# Interface substitutions in a minibinder against a Moraxella antidote protein

Target, a putative addiction module antidote protein from Moraxella: MKTPTEFNVFDYFDTDDEILDYLNDCYNDADERLFVSAIGHLMKKKGVAEVSRLTGLNRESLYKTINGTTSPSWDTMMRILKALDIGFTIKFNQHDACHAYNA

Starting minibinder, 93 residues: DISEEISPTESNGEITLMRITSSSGNTIELIVRDGELILRISNGDDEDEYWISFGSGYYDEISEENISRFFKRTKRFLRRLANVFKKILRRLQ

A model of the two together, with the target as the first chain:
């Protein structure tokens, strides 16, 4: 029996669009923890030491955030996103798309 | 030629959420075991397991009793993972 190794989905994306599509799917999922987990995996891919340097947050704080031990503050999440070169655009959800399930 | 099965199936203390199979018989399974998501990759006689970490066990609520609700809640995420698993299987061929 082998001890499991951690899987990082970002090792298997070939384009920025794939990364962004995955992040958006996690953000829009019913479980809010999926987005934090996705950001955590992306941060591990970039390098936690580098994200620590860019954000001013120590590694322990970053690991607690990405491992789900604590809910990140807005300030913490925004610092991490900036370090990962991720931005987002505010838009309204498409209400009519929900009704299409019954067409 | 890759086939997929995305639905919960319970067997021997494991719940399989999806199974992706290549035409050569290589498989990737996403499994819930002991409150953790496990990725099982089979390539011929070799079988490797990976866990998908969400930190301190936020998936502890996954059980036989609530697996249907969990599956419905995470359907978009599971679909996205299935696409990644198809990429992995293509690389094994």
């Amino acid at each position: 029996m082998k001890t499991p190794t951690e899987f990082n989905v970002f090792d298997y994306f070939d384009t920025d669009d794939e990364i962004l599509d995955y992040l958006n799917d996690c953000y829009n999922d019913a479980d809010e923890r999926l987005f934090v987990s996705a950001i955590g995996h992306l941060m591990k891919k970039k390098g936690v030491a580098e994200v620590s340097r860019l954000t001013g947050l120590n590694r322990e704080s970053l690991y607690k955030t990405i491992n789900g031990t604590t809910s990140p503050s807005w300030d913490t999440m925004m610092r991490i996103l900036k370090a990962l070169d991720i931005g987002f655009t505010i838009k309204f959800n498409q209400h009519d798309a929900c009704h299409a399930y019954n067409a | 030629d890759i086939s997929e099965e995305i639905s919960p199936t319970e067997s021997n203390g494991e719940i399989t959420l999806m199974r992706i199979t290549s035409s050569s018989g290589n498989t990737i399974e996403l499994i819930v075991r002991d409150g953790e998501l496990i990725l099982r990759i089979s390539n011929g006689d070799d079988e490797d397991e990976y866990w998908i970490s969400f930190g301190s066990g936020y998936y502890d609520e996954i059980s036989e009793e609530n697996i249907s609700r969990f599956f419905k809640r995470t359907k978009r995420f599971l679909r996205r993972l299935a696409n990644v698993f198809k990429k992995i299987l293509r690389r094994l061929q």

The target site combines hydrophobic residues (Phe7, Tyr12, Phe13, Tyr22, Leu34) with acidic ones (Asp14, Glu18, Asp25, Asp31). The binder's second helix lies across them, while its sixth strand pairs with the target backbone at Thr5 and Phe7. All structures and binding effects here are computed, not measured. Below, substituted residues belong to the binder, and the residues they touch belong to the target.

(1) Phenylalanine replaces first-helix Ser56, whose backbone bonds to Asn67, and tyrosine replaces second-helix Arg80, which salt-bridges Asp25. With both in place, the binder is predicted to bind worse. No reliable complex emerges; removing a positive charge beside acidic residues may contribute.

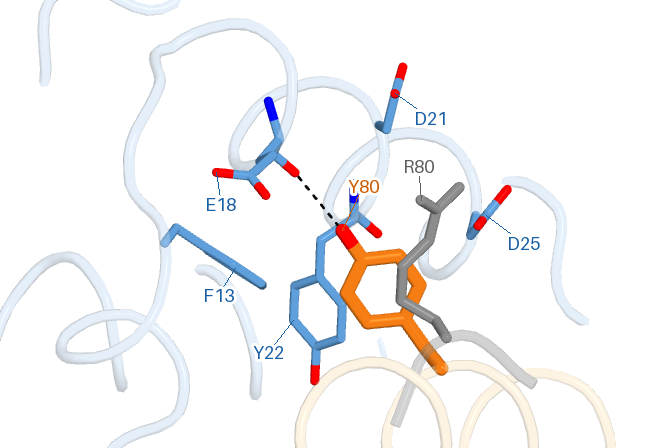
Tyrosine (orange) in place of Arg80 (gray), with target residues including Asp21 and Asp25 (blue). Each close-up shows one of several predicted models, with close polar atoms joined by dashes; the description keeps to bonds found in a majority of the models.

(2) Arginine replaces fifth-strand Leu39 and glutamate replaces loop residue Ile52, both Phe7 contacts, while glutamine replaces Arg80. The substitutions are expected to leave binding far weaker. The binder's placement is uncertain, but charges plausibly suit Phe7's ring poorly.

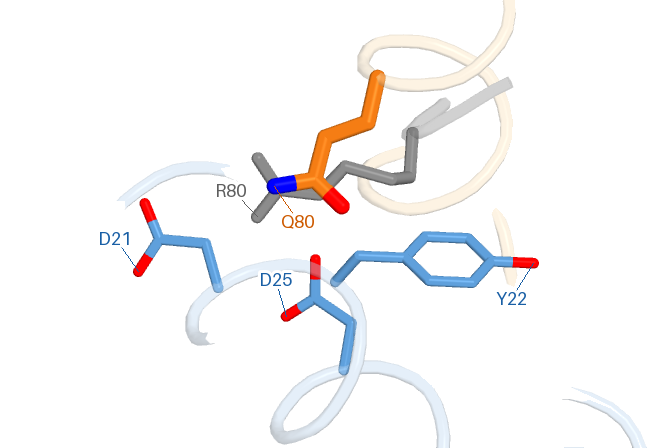
Glutamine in place of Arg80, with target Asp21, Tyr22 and Asp25.

(3) In the second helix, valine replaces Arg76, which grazes Asp29, and phenylalanine replaces Arg91, which touches Tyr12 and salt-bridges Asp14. This pair greatly hinders predicted binding. No dependable structure explains why, though two positive charges facing an acidic surface disappear.

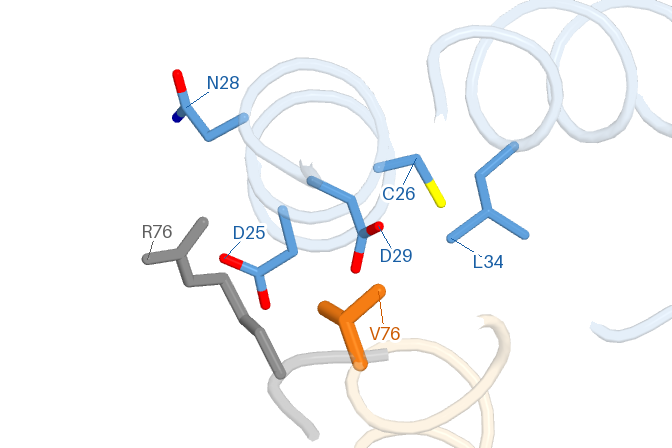
Valine in place of Arg76, with target Asp25 and Asp29.

(4) Phenylalanine replaces sixth-strand Tyr50, against Thr5; tyrosine replaces Ile52, against Phe7; and methionine replaces first-helix Tyr58, which brushes Arg33. The combination spares predicted affinity. Both packing contacts persist, Tyr52 hydrogen-bonds to Tyr22, and Met58 meets Arg33 and Leu34, gains perhaps offset by binder Ser56 releasing Asn67.

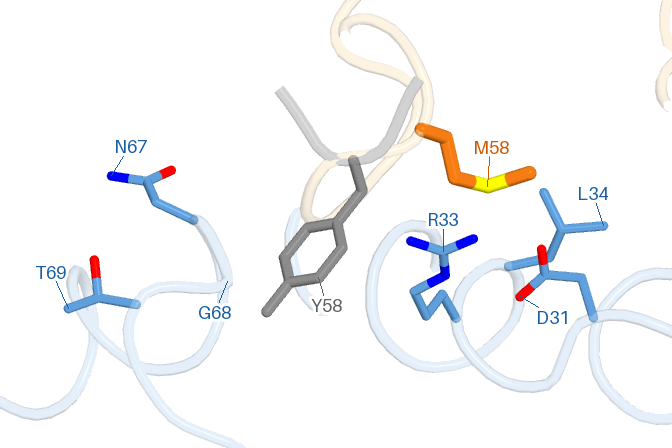
Methionine in place of Tyr58, with target Arg33, Leu34 and Asn67.

(5) Tyrosine replaces sixth-strand Glu49, which skims Pro4 and Thr5, and isoleucine replaces Tyr58, near Arg33. The binder is modelled to bind about as well. Tyr49 meets Pro4 and bonds to Thr5's backbone, and Ile58 rests against Arg33 and Leu34, apparently adding little.

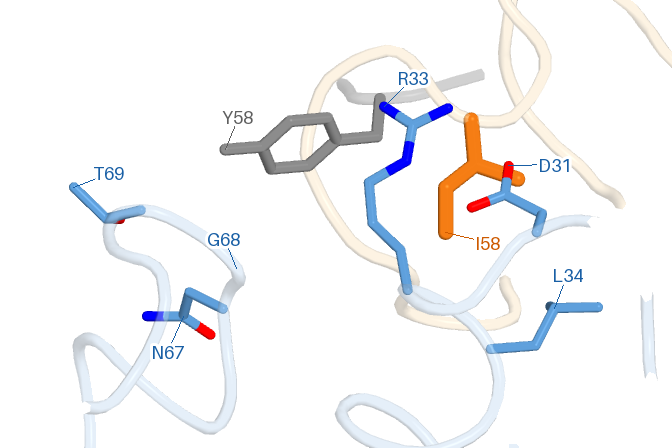
Isoleucine in place of Tyr58, with target Arg33 and Leu34.

(6) Tyrosine replaces loop residue Phe54, against Leu34, and histidine replaces second-helix Phe85, which grazes Phe7. Binding is expected to be less tight. The complex is poorly defined, but added polarity may disturb hydrophobic packing.

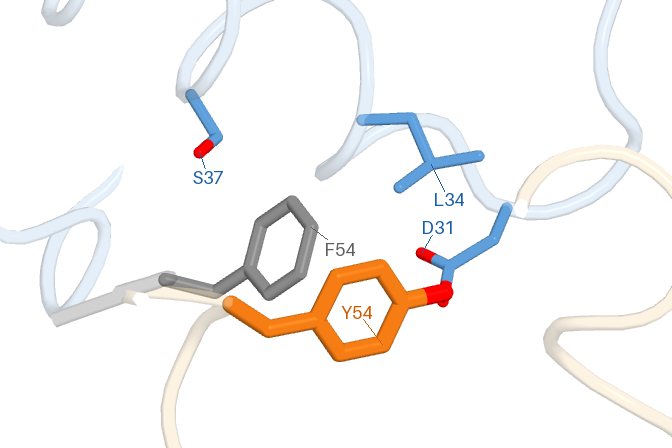
Tyrosine in place of Phe54, with target Asp31, Leu34 and Ser37.

(7) Leucine replaces Phe54, against Leu34, and valine replaces second-helix Ile88, against Phe7 and Tyr12. The pair is predicted to be roughly neutral. Leu54 only brushes Ser37 and Val88 keeps just Tyr12, but binder Tyr50 reaches Phe7, possibly compensating.

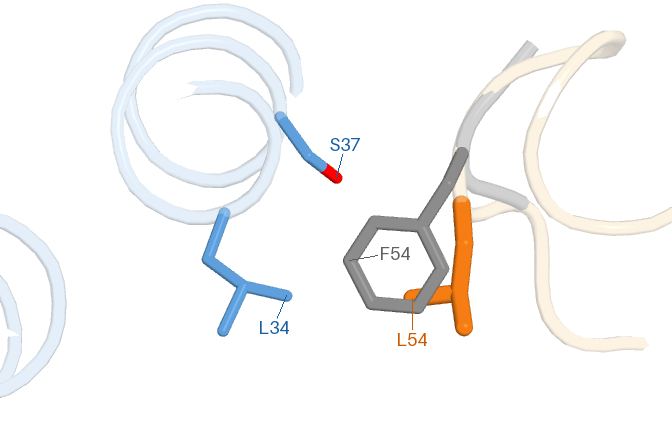
Leucine in place of Phe54, with target Leu34 and Ser37.

(8) This design has tryptophan in place of Phe54, against Leu34, and valine in place of Phe85, near Phe7. These compromise predicted affinity. Without a trustworthy complex, crowding at 54 and a cavity at 85 both remain possible causes.

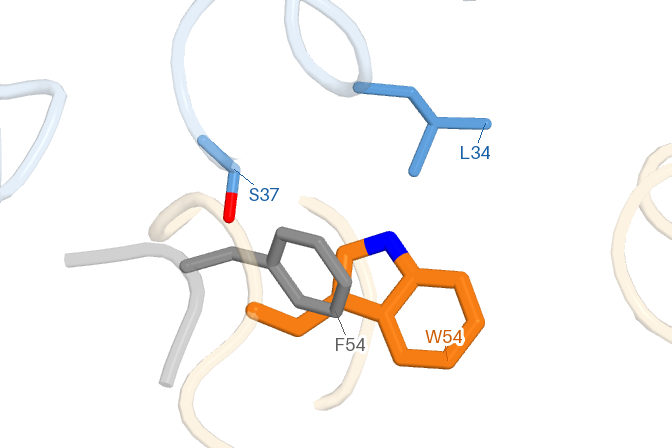
Tryptophan in place of Phe54, with target Leu34 and Ser37.

(9) Tyrosine replaces Ile52, against Phe7, and methionine replaces Tyr58, near Arg33. With these in place, modelled binding is about the same, although Tyr52 contacts Phe7, His41 and Tyr22, and Met58 meets Arg33 and Leu34. Comparison with design 4 suggests that binder Tyr50's hydroxyl matters little.

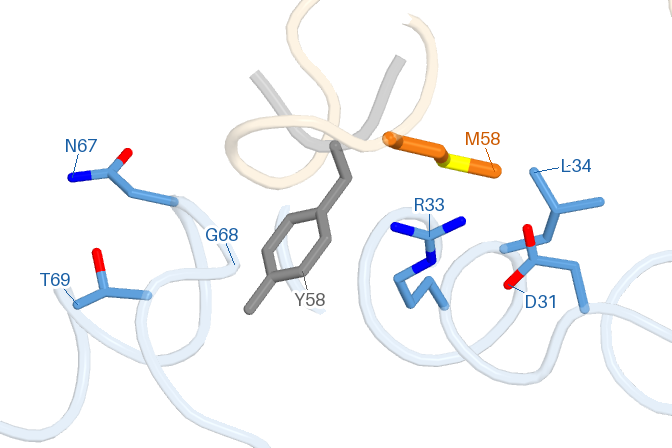
Methionine in place of Tyr58, with target Asp31, Arg33 and Leu34.

(10) Threonine replaces sixth-strand Asp48, which salt-bridges Lys2, and arginine replaces Ile88, against Phe7 and Tyr12. This is expected to loosen binding. Thr48 scarcely reaches Lys2, and Arg88 retains only Tyr12. Either the lost bridge or a charge at a hydrophobic position could be responsible.

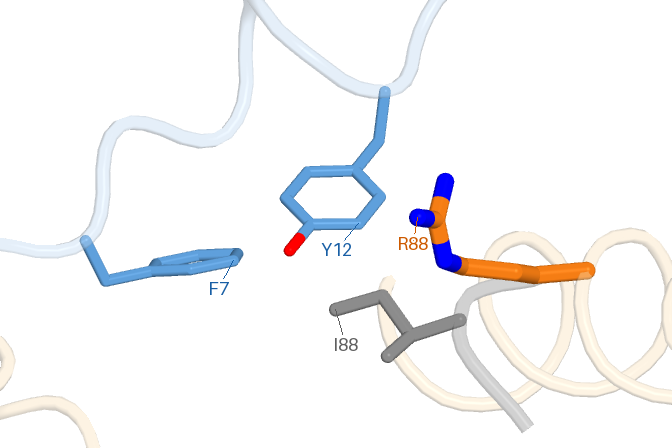
Arginine in place of Ile88, with target Phe7 and Tyr12.

(11) Aspartate replaces Arg80, paired with Asp25; tryptophan replaces Phe85, near Phe7; and leucine replaces Arg91, paired with Asp14. Together they hinder predicted binding. No clear arrangement results, though Asp80 would plausibly repel target Asp21 and Asp25.

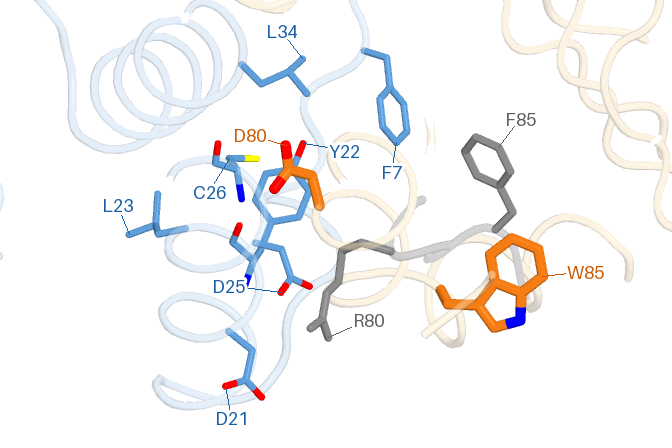
Aspartate in place of Arg80 and tryptophan in place of Phe85, laid onto the earlier pose, with target Phe7, Asp21 and Asp25.

(12) Histidines replace second-helix Phe77, against Tyr22 and Leu34, and Arg91, against Tyr12 and Asp14. Computed affinity is essentially spared. His77 keeps both contacts and hydrogen-bonds to Tyr22, while His91 has no stable partner. Binder Arg91's bridge therefore seems dispensable, or the new bond compensates.

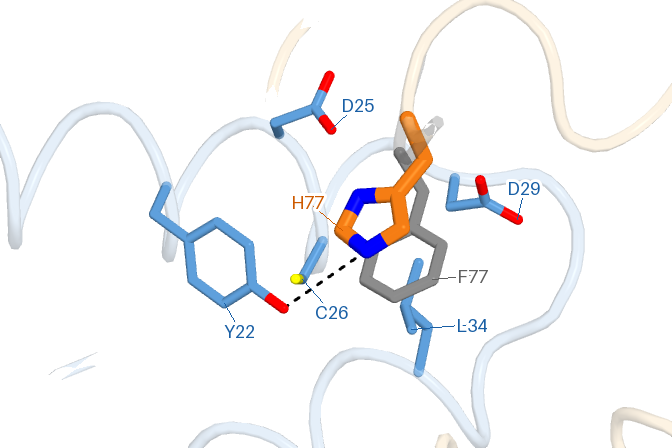
Histidine in place of Phe77, with target Tyr22 and Leu34.

(13) Aspartate replaces second-helix Arg73, against Ala30, and leucine replaces Phe85, near Phe7. The resulting binder is predicted to bind worse. Neither new residue holds a contact, and Asp73 may be repelled by target Asp31.

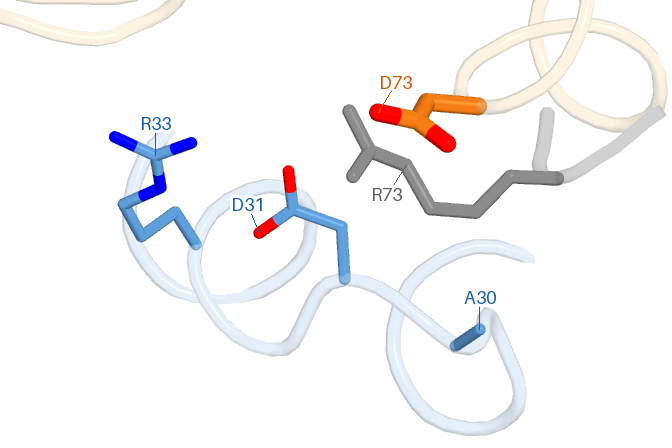
Aspartate in place of Arg73, with target Ala30, Asp31 and Arg33.

(14) Valine replaces Ile52, alanine replaces Phe85 and leucine replaces Ile88, all around target Phe7. Binding is expected to weaken. Val52 just grazes Phe7, Ala85 loses contact and Leu88 keeps only Tyr12, probably leaving Phe7 too exposed.

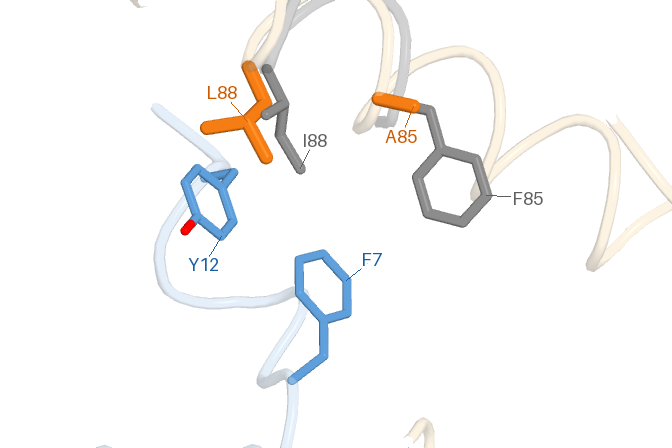
Leucine in place of Ile88 and alanine in place of Phe85, with target Phe7 and Tyr12.

(15) Tyrosine replaces second-helix Thr74, which skims Asp29, and valine replaces Ile88, against Phe7 and Tyr12. The pair helps predicted binding, and this design succeeds the starting sequence as the running best. Tyr74 lies against Asp31 and hydrogen-bonds to it, Val88 keeps both contacts, and binder Tyr50 gains Phe7. Tyrosine's longer reach may contribute, though neither substitution is tested alone.

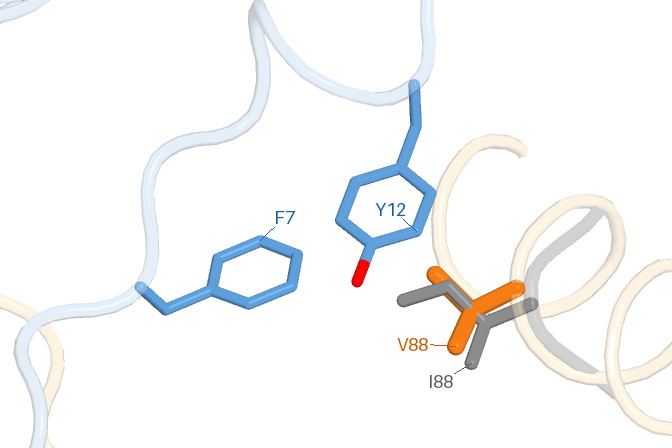
Valine in place of Ile88, with target Phe7 and Tyr12.

(16) In this running best, aspartate replaces Glu49, near Pro4 and Thr5; arginine replaces Tyr58, now against Arg33; and phenylalanine replaces Tyr74, bonded to Asp31. These compromise computed affinity. Asp49 loses contact, Arg58 makes a backbone hydrogen bond with Arg33, and Phe74 shifts to Ala30 and Leu34. The missing hydroxyl or the neighbouring positive charges may be the cost.

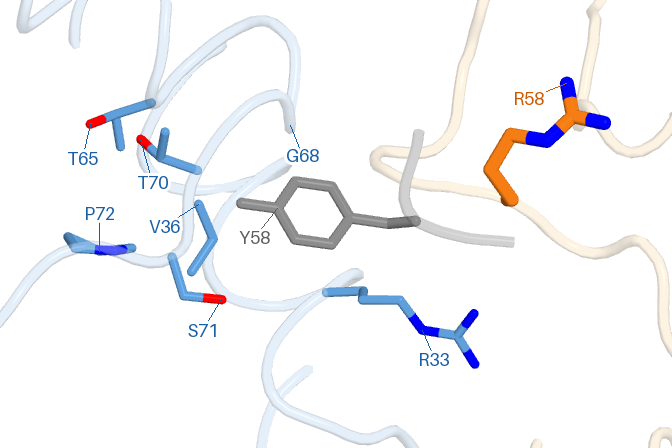
Arginine in place of Tyr58, with target Arg33, Val36 and Gly68.

(17) Valine replaces Leu39, against Phe7, and methionine replaces Tyr58, against Arg33. With both in place, the binder is predicted to bind better and becomes the running best. Val39 still meets Phe7, and Met58 only brushes Arg33 and Leu34, so the contacts do not explain the gain.

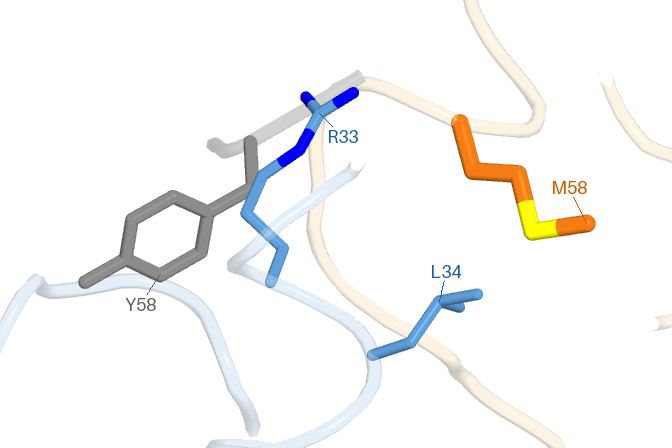
Methionine in place of Tyr58, the old binder laid onto the new pose, with target Arg33 and Leu34.

(18) Glutamate replaces sixth-strand Trp51, which covers Pro4, Thr5 and Glu6 and pairs with the target backbone. Glutamate also replaces Ser56, now grazing Arg33 and Gly68, and tryptophan replaces Gly57, near Arg33. Binding is expected to be tighter, and all three enter the running best. Glu51 keeps the strand pairing, Glu56 bonds to Asn67 backbone to backbone, and Trp57 covers Asp31, Arg33 and Leu34. Binder Glu61 also regains its starting salt bridge with Arg33. Broader contact along the first helix plausibly helps, though the substitutions cannot be separated.

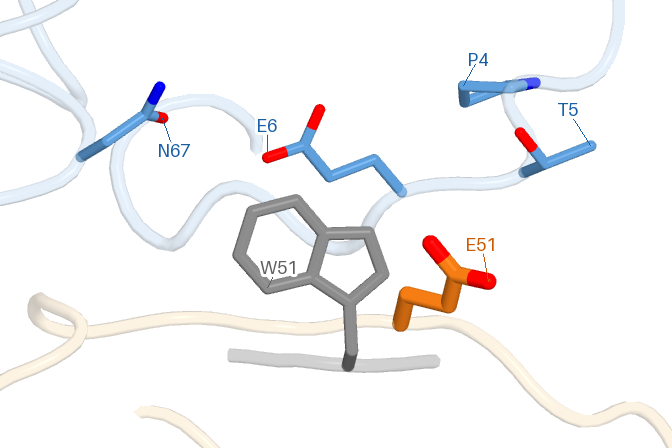
Glutamate in place of Trp51, with target Pro4, Thr5 and Glu6.

Design 18 is the best overall and is predicted to bind far better than the start. It carries Val39, Glu51, Glu56, Trp57, Met58, Tyr74 and Val88.

Final sequence: DISEEISPTESNGEITLMRITSSSGNTIELIVRDGELIVRISNGDDEDEYEISFGEWMYDEISEENISRFFKRYKRFLRRLANVFKKVLRRLQ

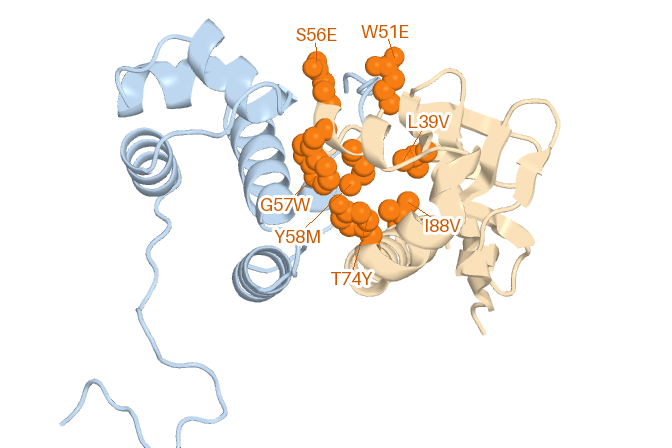
The final complex, with the target pale blue, the binder pale orange and side chains that differ from the start as orange spheres.

The predictions favor a hydrophobic enclosure for target Phe7, built from binder positions 39, 50, 52, 84, 85 and 88. Positions 51 and 56 bond through their backbones and accept glutamate. Around target Asp31, Arg33 and Leu34, the favored binder offers a broad aromatic at 57, an acid at 61, a hydrogen-bonding tyrosine at 74 and a ring at 77. Basic residues at 73, 80, 87 and 91 meet the target's acids, with 91 apparently replaceable in some settings.

The predictions argue against placing charges beside target Phe7, trimming several of its partners at once, or putting acids at binder positions 73 and 80. Every design replacing binder Arg80 or Phe85 fares worse, so keeping both is prudent, although neither is ever changed alone.